# Mutating a minibinder against a Bacillaceae membrane protein

A binder for this site faces two kinds of chemistry. One stretch is rich in arginine and lysine, whose charges need water or polar partners, while a nearby loop presents isoleucine and phenylalanine, which favor burial. The target is a membrane protein from Bacillaceae, possibly a single domain of it, and the binder is a helical chain of 81 residues.

Target sequence: MAELQNCPNCGKLYVHNIFRDVCENCFRAEEKLYDTVSTYLRKRENRTAHIDTVVEQTGVEKALLFKWVKKGRLNLRHFPNLGYPCERCSRVIKEGKVCDECQTSIKTELETIEKINEVKKANHSAERTYKTINTRR

Starting binder: SERRELRRMLAIAEGVLRVARSVPEELSEREIEELRALLRAARAAIPEEYRSYLNVDGDDVEIALDDFEIFARDLREALAQ

Here is the predicted structure of the unmutated complex.
Amino acid sequence: MAELQNCPNCGKLYVHNIFRDVCENCFRAEEKLYDTVSTYLRKRENRTAHIDTVVEQTGVEKALLFKWVKKGRLNLRHFPNLGYPCERCSRVIKEGKVCDECQTSIKTELETIEKINEVKKANHSAERTYKTINTRR
Amino acid sequence: SERRELRRMLAIAEGVLRVARSVPEELSEREIEELRALLRAARAAIPEEYRSYLNVDGDDVEIALDDFEIFARDLREALAQ
Repeated sequence: MAELQNCPNCGKLYVHNIFRDVCENCFRAEEKLYDTVSTYLRKRENRTAHIDTVVEQTGVEKALLFKWVKKGRLNLRHFPNLGYPCERCSRVIKEGKVCDECQTSIKTELETIEKINEVKKANHSAERTYKTINTRR
Repeated sequence: SERRELRRMLAIAEGVLRVARSVPEELSEREIEELRALLRAARAAIPEEYRSYLNVDGDDVEIALDDFEIFARDLREALAQ
């Protein structure tokens, strides 16, 4: 559960856990920014703001907004026009880990690998059979 | 210890959620204010470093209650490890 890691923002050692993925000082700074965004979005007039609007109005970096969406702290159920980036191409999505295009690309890549492995297996088996016949002489 | 602190926070969050589940769907203005007072008291009992998890202000008390639900979820995950 808890383990020592170097803070990705500042390099300091800290105790990593589900609540803290940066050192205490960086966490405190991030949480102040979260309070700003959370307060902004919880006004009904701002509830449906798009992510670029939130960045513009609060000054908070898009990367932090995406982090909080992925952690569920900014719940898409309440803030439907936020989102987070596809893990492969950075296209903004609202569910899953990768967008539809990347899902198709991954499927194609796996099919190619499976065909390569089938060719390798067939060649290996043929090589083994050939070698055995020659040795029997 | 850290695990004892996590358990205490979970008990607080679960207590809030139990009360919230026992109230009727439609709340009077007075009942909403009583619920907000409970949320503020519960938040004040949480150590400062975790308090930003719980935004108890805003237009809709339902969103404030969702913060407690998410907090309890993450506390349960931390304790399961």

However plausible, the structures and binding effects described here are computed predictions, not measurements. Each round mutates the parent sequence, the best design so far, and is compared with it; the parent changes only when a variant ranks better.

## Round 1: serine in place of Asp57

Asp57, in a binder loop, only grazes the target's Arg42. With serine there, the ranking is essentially unchanged. Ser57 brushes target Thr39 and Arg42, and small gains and losses along the loop appear to cancel, so the starting design remains the parent.

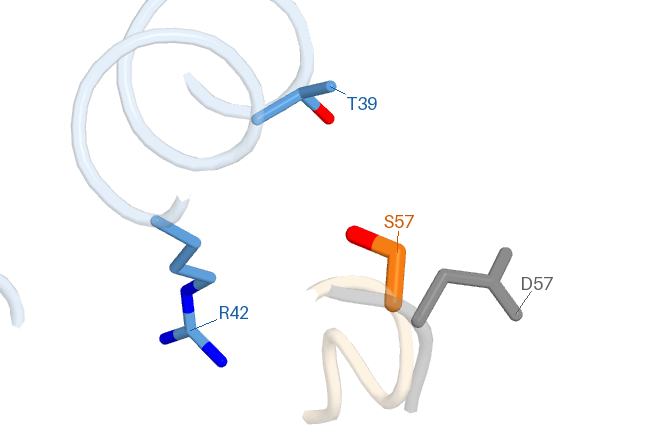
Serine in place of Asp57 near Thr39 and Arg42, with the old side chain gray, the new one orange and target residues blue. In every panel, a dashed line is a polar contact in that particular model; some don't hold up in repeat predictions, and the text doesn't count them.

## Round 2: threonine in place of Asp74

On the binder's fourth helix, Asp74 lies against target Ile18 and Phe19. Threonine ranks better and enters the parent sequence. It touches the same residues, so the likely benefit is that a charge no longer sits against nonpolar surface.

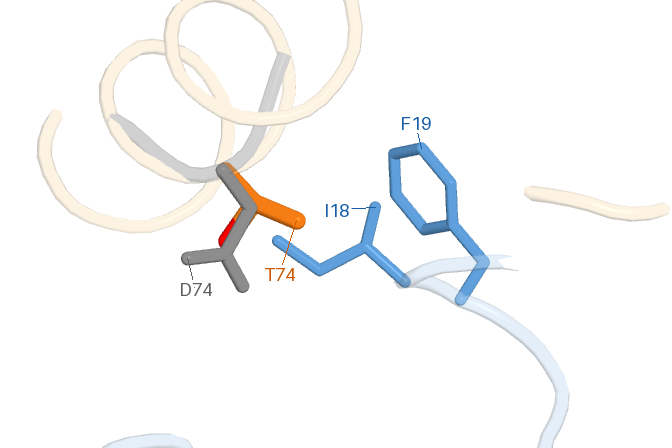
Threonine in place of Asp74, beside target Ile18 and Phe19.

## Round 3: glutamate in place of Asp59, tryptophan in place of Asp60

In the binder loop, Asp59 hydrogen-bonds with the backbone of target Arg42 and Arg44 and touches Lys43, while Asp60 forms salt bridges with Arg44 and Arg47. Together the mutations bring a large predicted loss. Glu59 pairs with Arg44 but gives up Arg42 and Lys43, and Trp60 rests on the arginines without balancing their charge. Either change could be responsible.

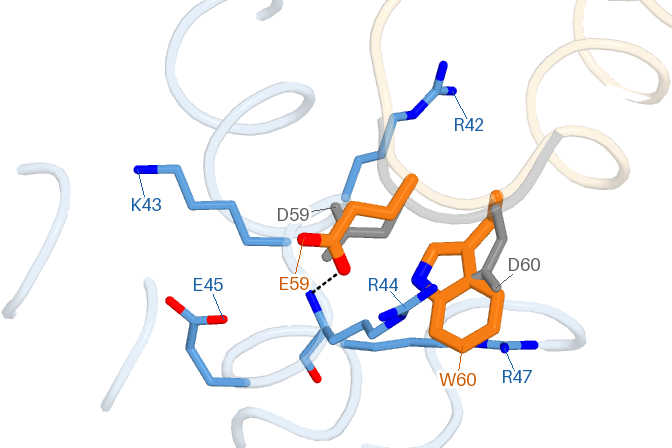
Glutamate and tryptophan in place of Asp59 and Asp60, with target Arg42, Lys43, Arg44, Glu45 and Arg47.

## Round 4: phenylalanine in place of Tyr53, valine in place of Glu77

Tyr53, on the binder's third helix, contacts target Phe19 and Arg73; Glu77, on the fourth, contacts Ile18. The double mutant is a better predicted binder and becomes the parent. Phe53 additionally reaches target Phe27, and Val77 stays on Ile18. Both mutations remove polar groups near hydrophobic residues, a plausible benefit that cannot be assigned to either alone.

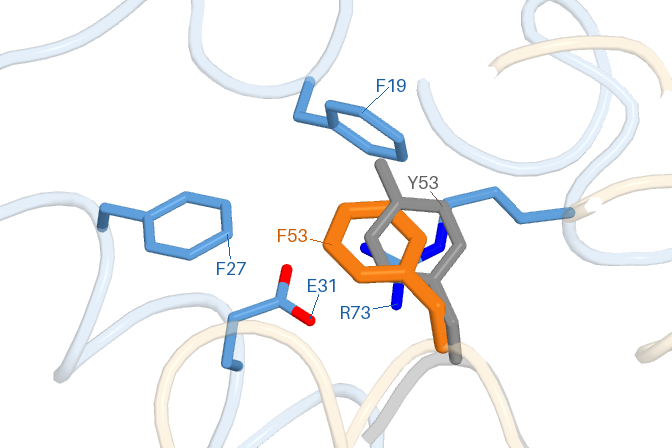
Phenylalanine in place of Tyr53, with target Phe19, Phe27, Glu31 and Arg73.

## Round 5: phenylalanine in place of Tyr50, isoleucine in place of Val77

The binder's Tyr50 leans on target Phe19, and Val77 on Ile18. This pair of mutations ranks worse and is dropped. Both new side chains keep the same partners, so the contacts do not explain the result.

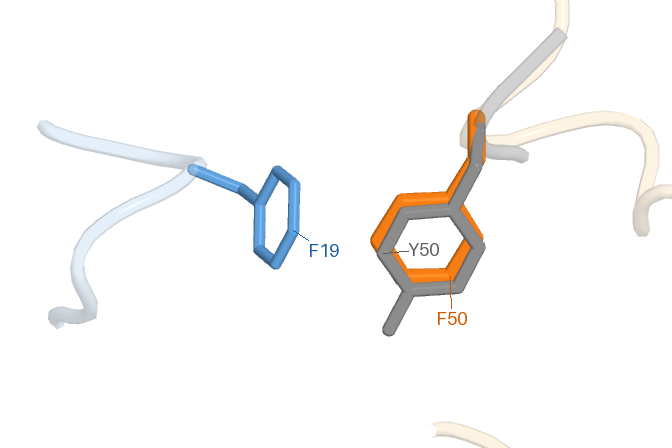
Phenylalanine in place of Tyr50, beside target Phe19.

## Round 6: arginine in place of Asn55

Asn55, in the binder loop, hydrogen-bonds to target Ser38 and, through its backbone, to Arg42, against which it also rests. Arginine makes a much poorer predicted binder, with no reliable pose. A long cation probably fits badly beside Arg42 and cannot reproduce the short amide's bonding.

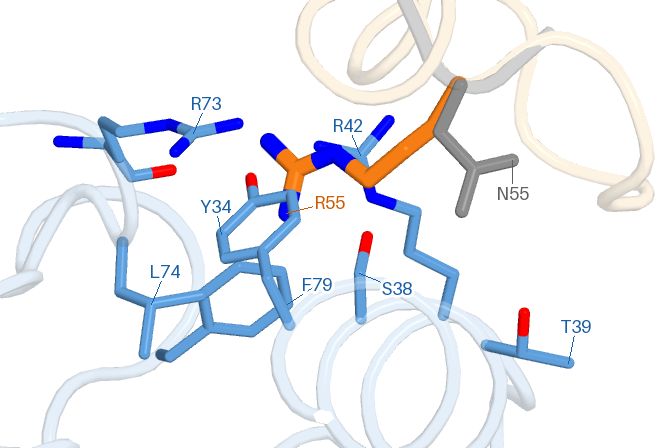
Arginine in place of Asn55, laid onto the parent's pose, with target residues including Tyr34, Ser38, Thr39 and Arg42.

## Round 7: serine in place of Asn55

Serine now replaces the same binder asparagine, the partner of target Ser38 and Arg42. The predicted loss is again large, and the binder's placement is uncertain. Since serine is small and neutral, bulk and charge cannot explain both results; the position seems to need asparagine's particular reach and hydrogen bonding.

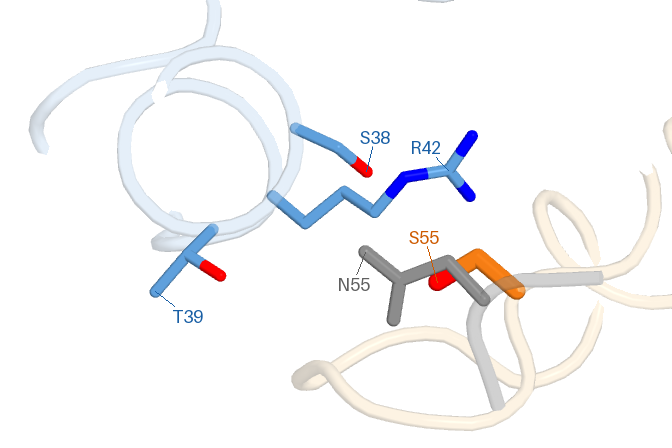
Serine in place of Asn55, with target Ser38, Thr39 and Arg42.

## Round 8: aspartate in place of Ile63

Ile63, on the binder's fourth helix, nestles among target Arg42, Arg47, His78 and Phe79. The aspartate variant ranks far worse. Asp63 gains a salt bridge with Arg47 but leaves His78 and Phe79, suggesting that nonpolar packing matters more here than charge pairing.

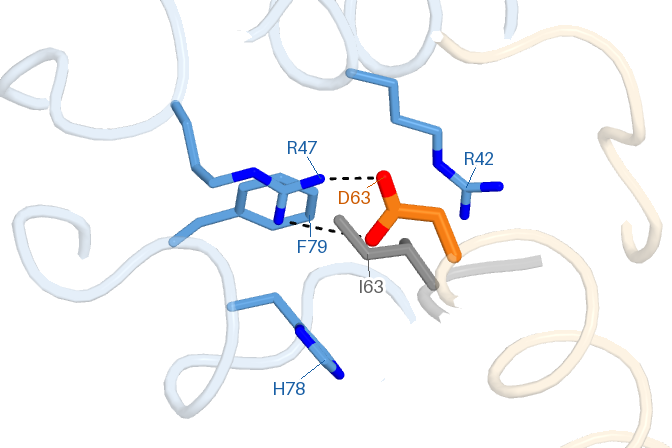
Aspartate in place of Ile63, with target Arg42, Arg47, His78 and Phe79.

## Round 9: leucine in place of Thr74

The binder's Thr74 sits on target Ile18 and Phe19. Leucine ranks about level with it and is not retained. Leu74 covers the same residues, and binder Leu6 now meets Phe19, but extra aliphatic surface apparently adds little.

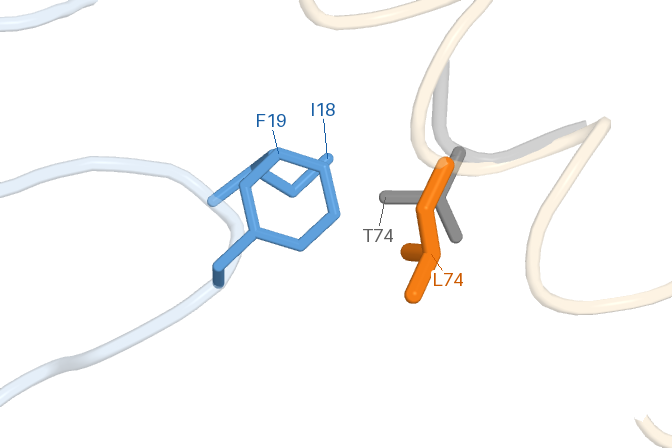
Leucine in place of Thr74, beside target Ile18 and Phe19.

## Round 10: glutamate in place of Gln81

The binder's C-terminal Gln81 touches target Met1 and hydrogen-bonds to its backbone. Glutamate yields neither a predicted gain nor a loss, and the parent stands. Glu81 keeps the contact without the hydrogen bond, which therefore seems dispensable.

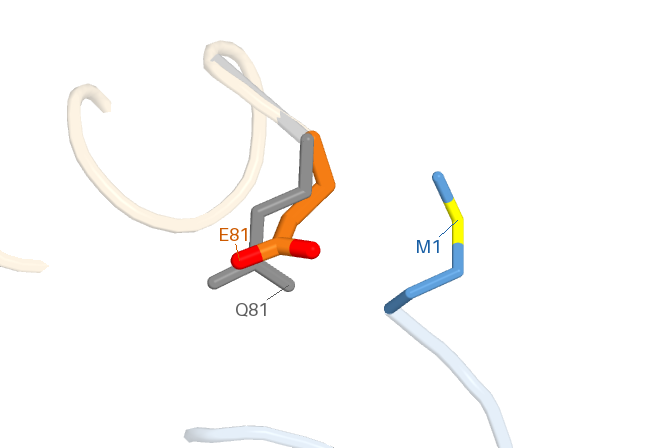
Glutamate in place of Gln81, beside target Met1.

## Round 11: glutamate in place of Ile63

This mutation puts a longer acid where the binder's isoleucine meets target Arg42, Arg47, His78 and Phe79. It ranks far worse, and no dependable complex emerges. As with aspartate, a carboxylate is probably a poor substitute for hydrocarbon in this pocket.

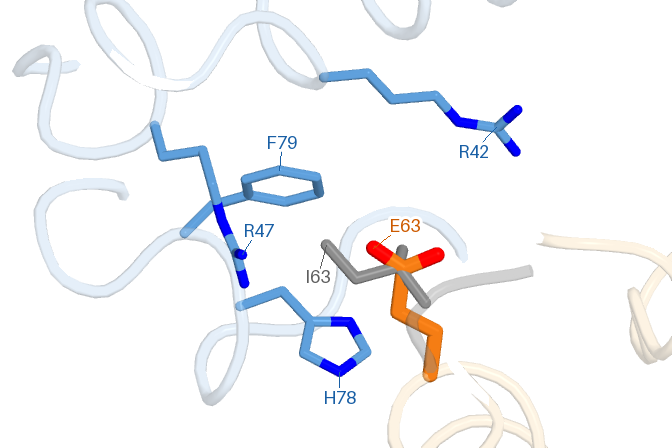
Glutamate in place of Ile63, with target Arg42, Arg47, His78 and Phe79.

## Round 12: phenylalanine in place of Ala78

Near the end of the binder's fourth helix, Ala78 scarcely reaches target Ile18. Phenylalanine gives a poorer predicted binder. The ring contacts target Met1 and Ile18, but binder Val77 loses Ile18, so the added bulk may displace existing packing.

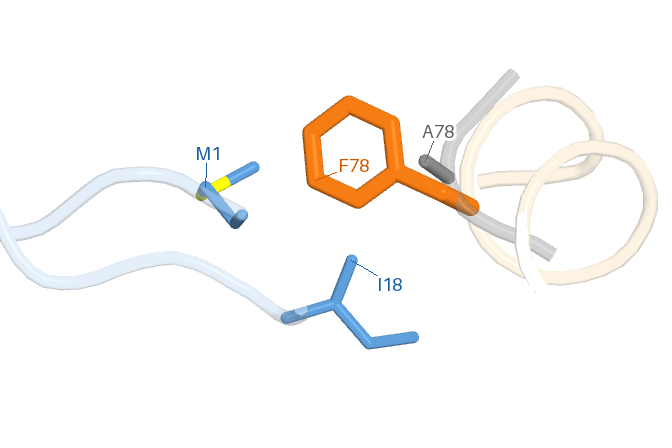
Phenylalanine in place of Ala78, with target Met1 and Ile18.

## Round 13: tyrosine in place of Thr74, isoleucine in place of Gln81

In the parent, Thr74 contacts target Ile18 and Phe19, and Gln81 bonds to target Met1. The combination produces a large predicted loss and is discarded. Without a trustworthy pose, this round alone cannot show which mutation does the damage.

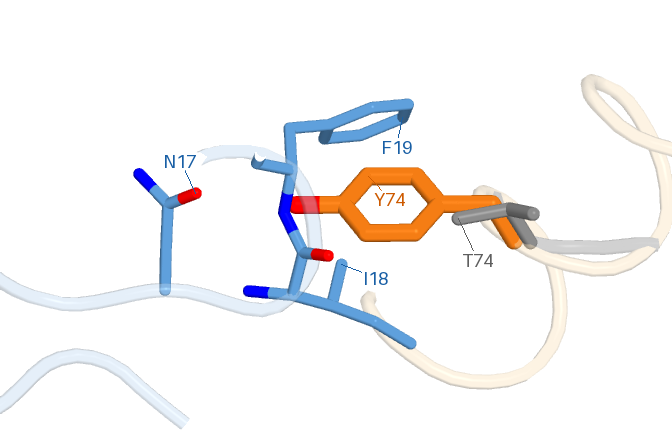
Tyrosine in place of Thr74, laid onto the parent's pose, with target Asn17, Ile18 and Phe19.

## Round 14: asparagine in place of Asp60

The binder's Asp60 pairs with target Arg44 and Arg47. Its amide counterpart ranks far worse and cannot be placed with confidence. Asparagine preserves the shape but removes the charge, pointing to the charge as essential, in keeping with the tryptophan variant of round 3.

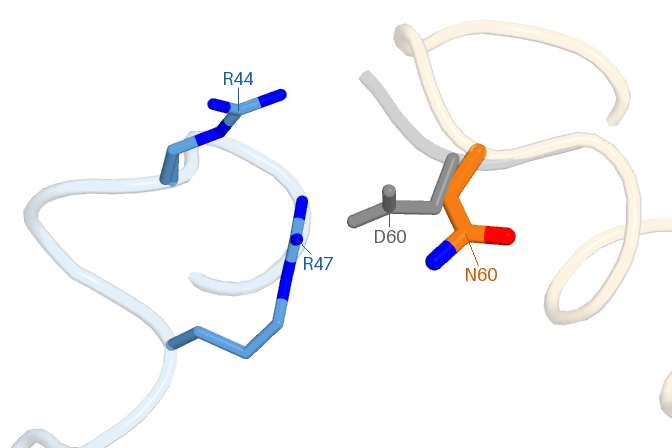
Asparagine in place of Asp60, with target Arg44 and Arg47.

## Round 15: tyrosine in place of Thr74

Tyrosine alone now replaces the binder threonine lying on target Ile18 and Phe19. The result is a predicted gain, and the variant becomes the parent. Tyr74 keeps those contacts, extends to target Arg73 and hydrogen-bonds to the backbone of Lys71, although binder Phe53 loses Phe27. That reach and bonding, which leucine lacks, probably explain the gain. The loss in round 13 thus points to Ile81, at least alongside Tyr74.

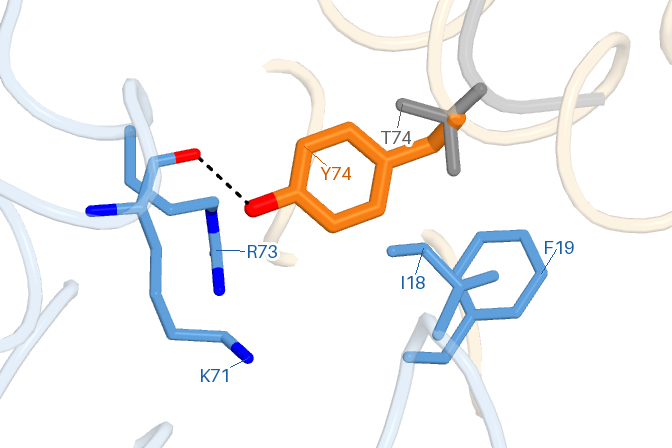
Tyrosine in place of Thr74, with target Ile18, Phe19, Lys71 and Arg73.

## Round 16: alanine in place of Asp67

Asp67, on the binder's fourth helix, forms a salt bridge with target Arg42. Alanine makes a far poorer predicted binder. Ala67 has no lasting contact, and binder Asp59 loses its hold on Arg42 and Lys43 despite new contacts elsewhere. The salt bridge may position Arg42 for the binder loop.

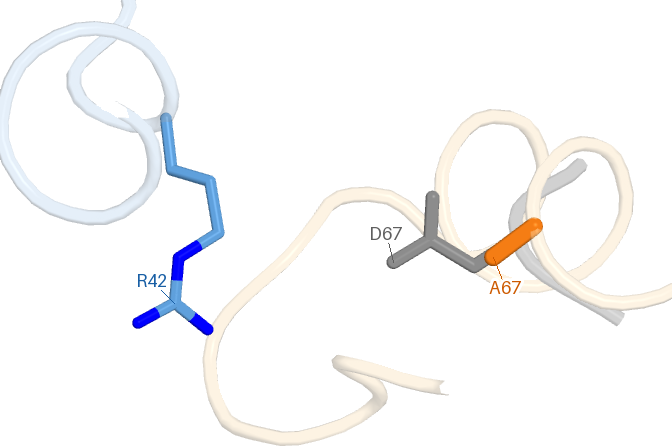
Alanine in place of Asp67, beside target Arg42.

## Round 17: tyrosine in place of Phe53, methionine in place of Tyr74

The binder's Phe53 and Tyr74 both contact target Phe19 and Arg73, and Tyr74 also engages Ile18 and Lys71. The double mutant ranks far worse and is dropped. Tyr53 adds a hydrogen bond to the Phe19 backbone, while Met74 keeps only Ile18 and Phe19. Losing Tyr74's wider reach is a likely cause, but the mutations are not separated.

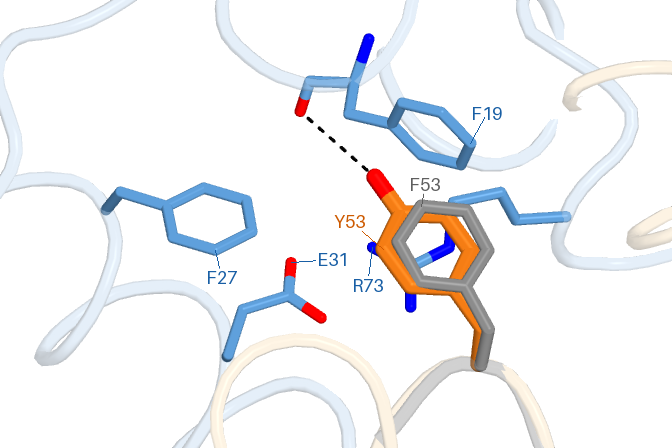
Tyrosine in place of Phe53, with target Phe19, Phe27, Glu31 and Arg73.

## The resulting design and what the target asks of a binder

The best design is that of round 15, carrying phenylalanine in place of Tyr53, tyrosine in place of Asp74 and valine in place of Glu77. It ranks far better than the start, with a confidently predicted interface.

Final binder: SERRELRRMLAIAEGVLRVARSVPEELSEREIEELRALLRAARAAIPEEYRSFLNVDGDDVEIALDDFEIFARYLRVALAQ

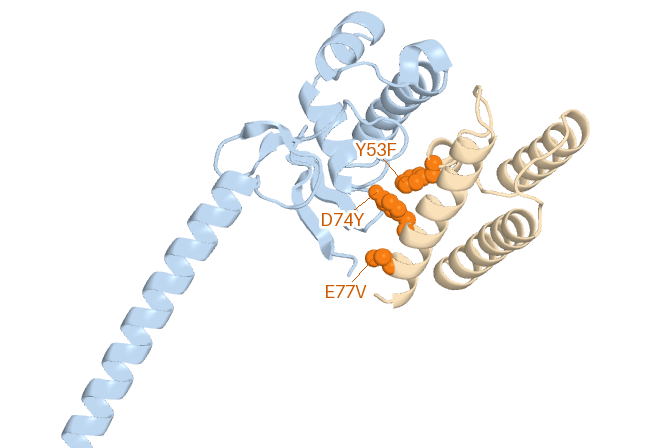
The final complex, with the target pale blue, the binder pale orange and side chains that differ from the start as orange spheres.

Along the target's basic stretch, the predictions favor specific polar partners: binder Asp60 for Arg44 and Arg47, Asp67 for Arg42, and Asn55 for Ser38. They disfavor neutralizing those acids or exchanging the asparagine for serine or arginine. Binder position 63 is best kept as a nonpolar isoleucine against target His78 and Phe79; acids fare badly there despite the neighboring arginines.

Around target Ile18 and Phe19, the predictions favor uncharged packing, supplied by binder Tyr50, Phe53, Phe71, Leu75 and Val77, though Phe53 and Val77 are supported only as a pair. Position 74 does best with tyrosine, which both covers this patch and bonds to the target backbone. Hydrophobic bulk is not rewarded everywhere: the predictions favor leaving binder position 78 small and position 81 polar.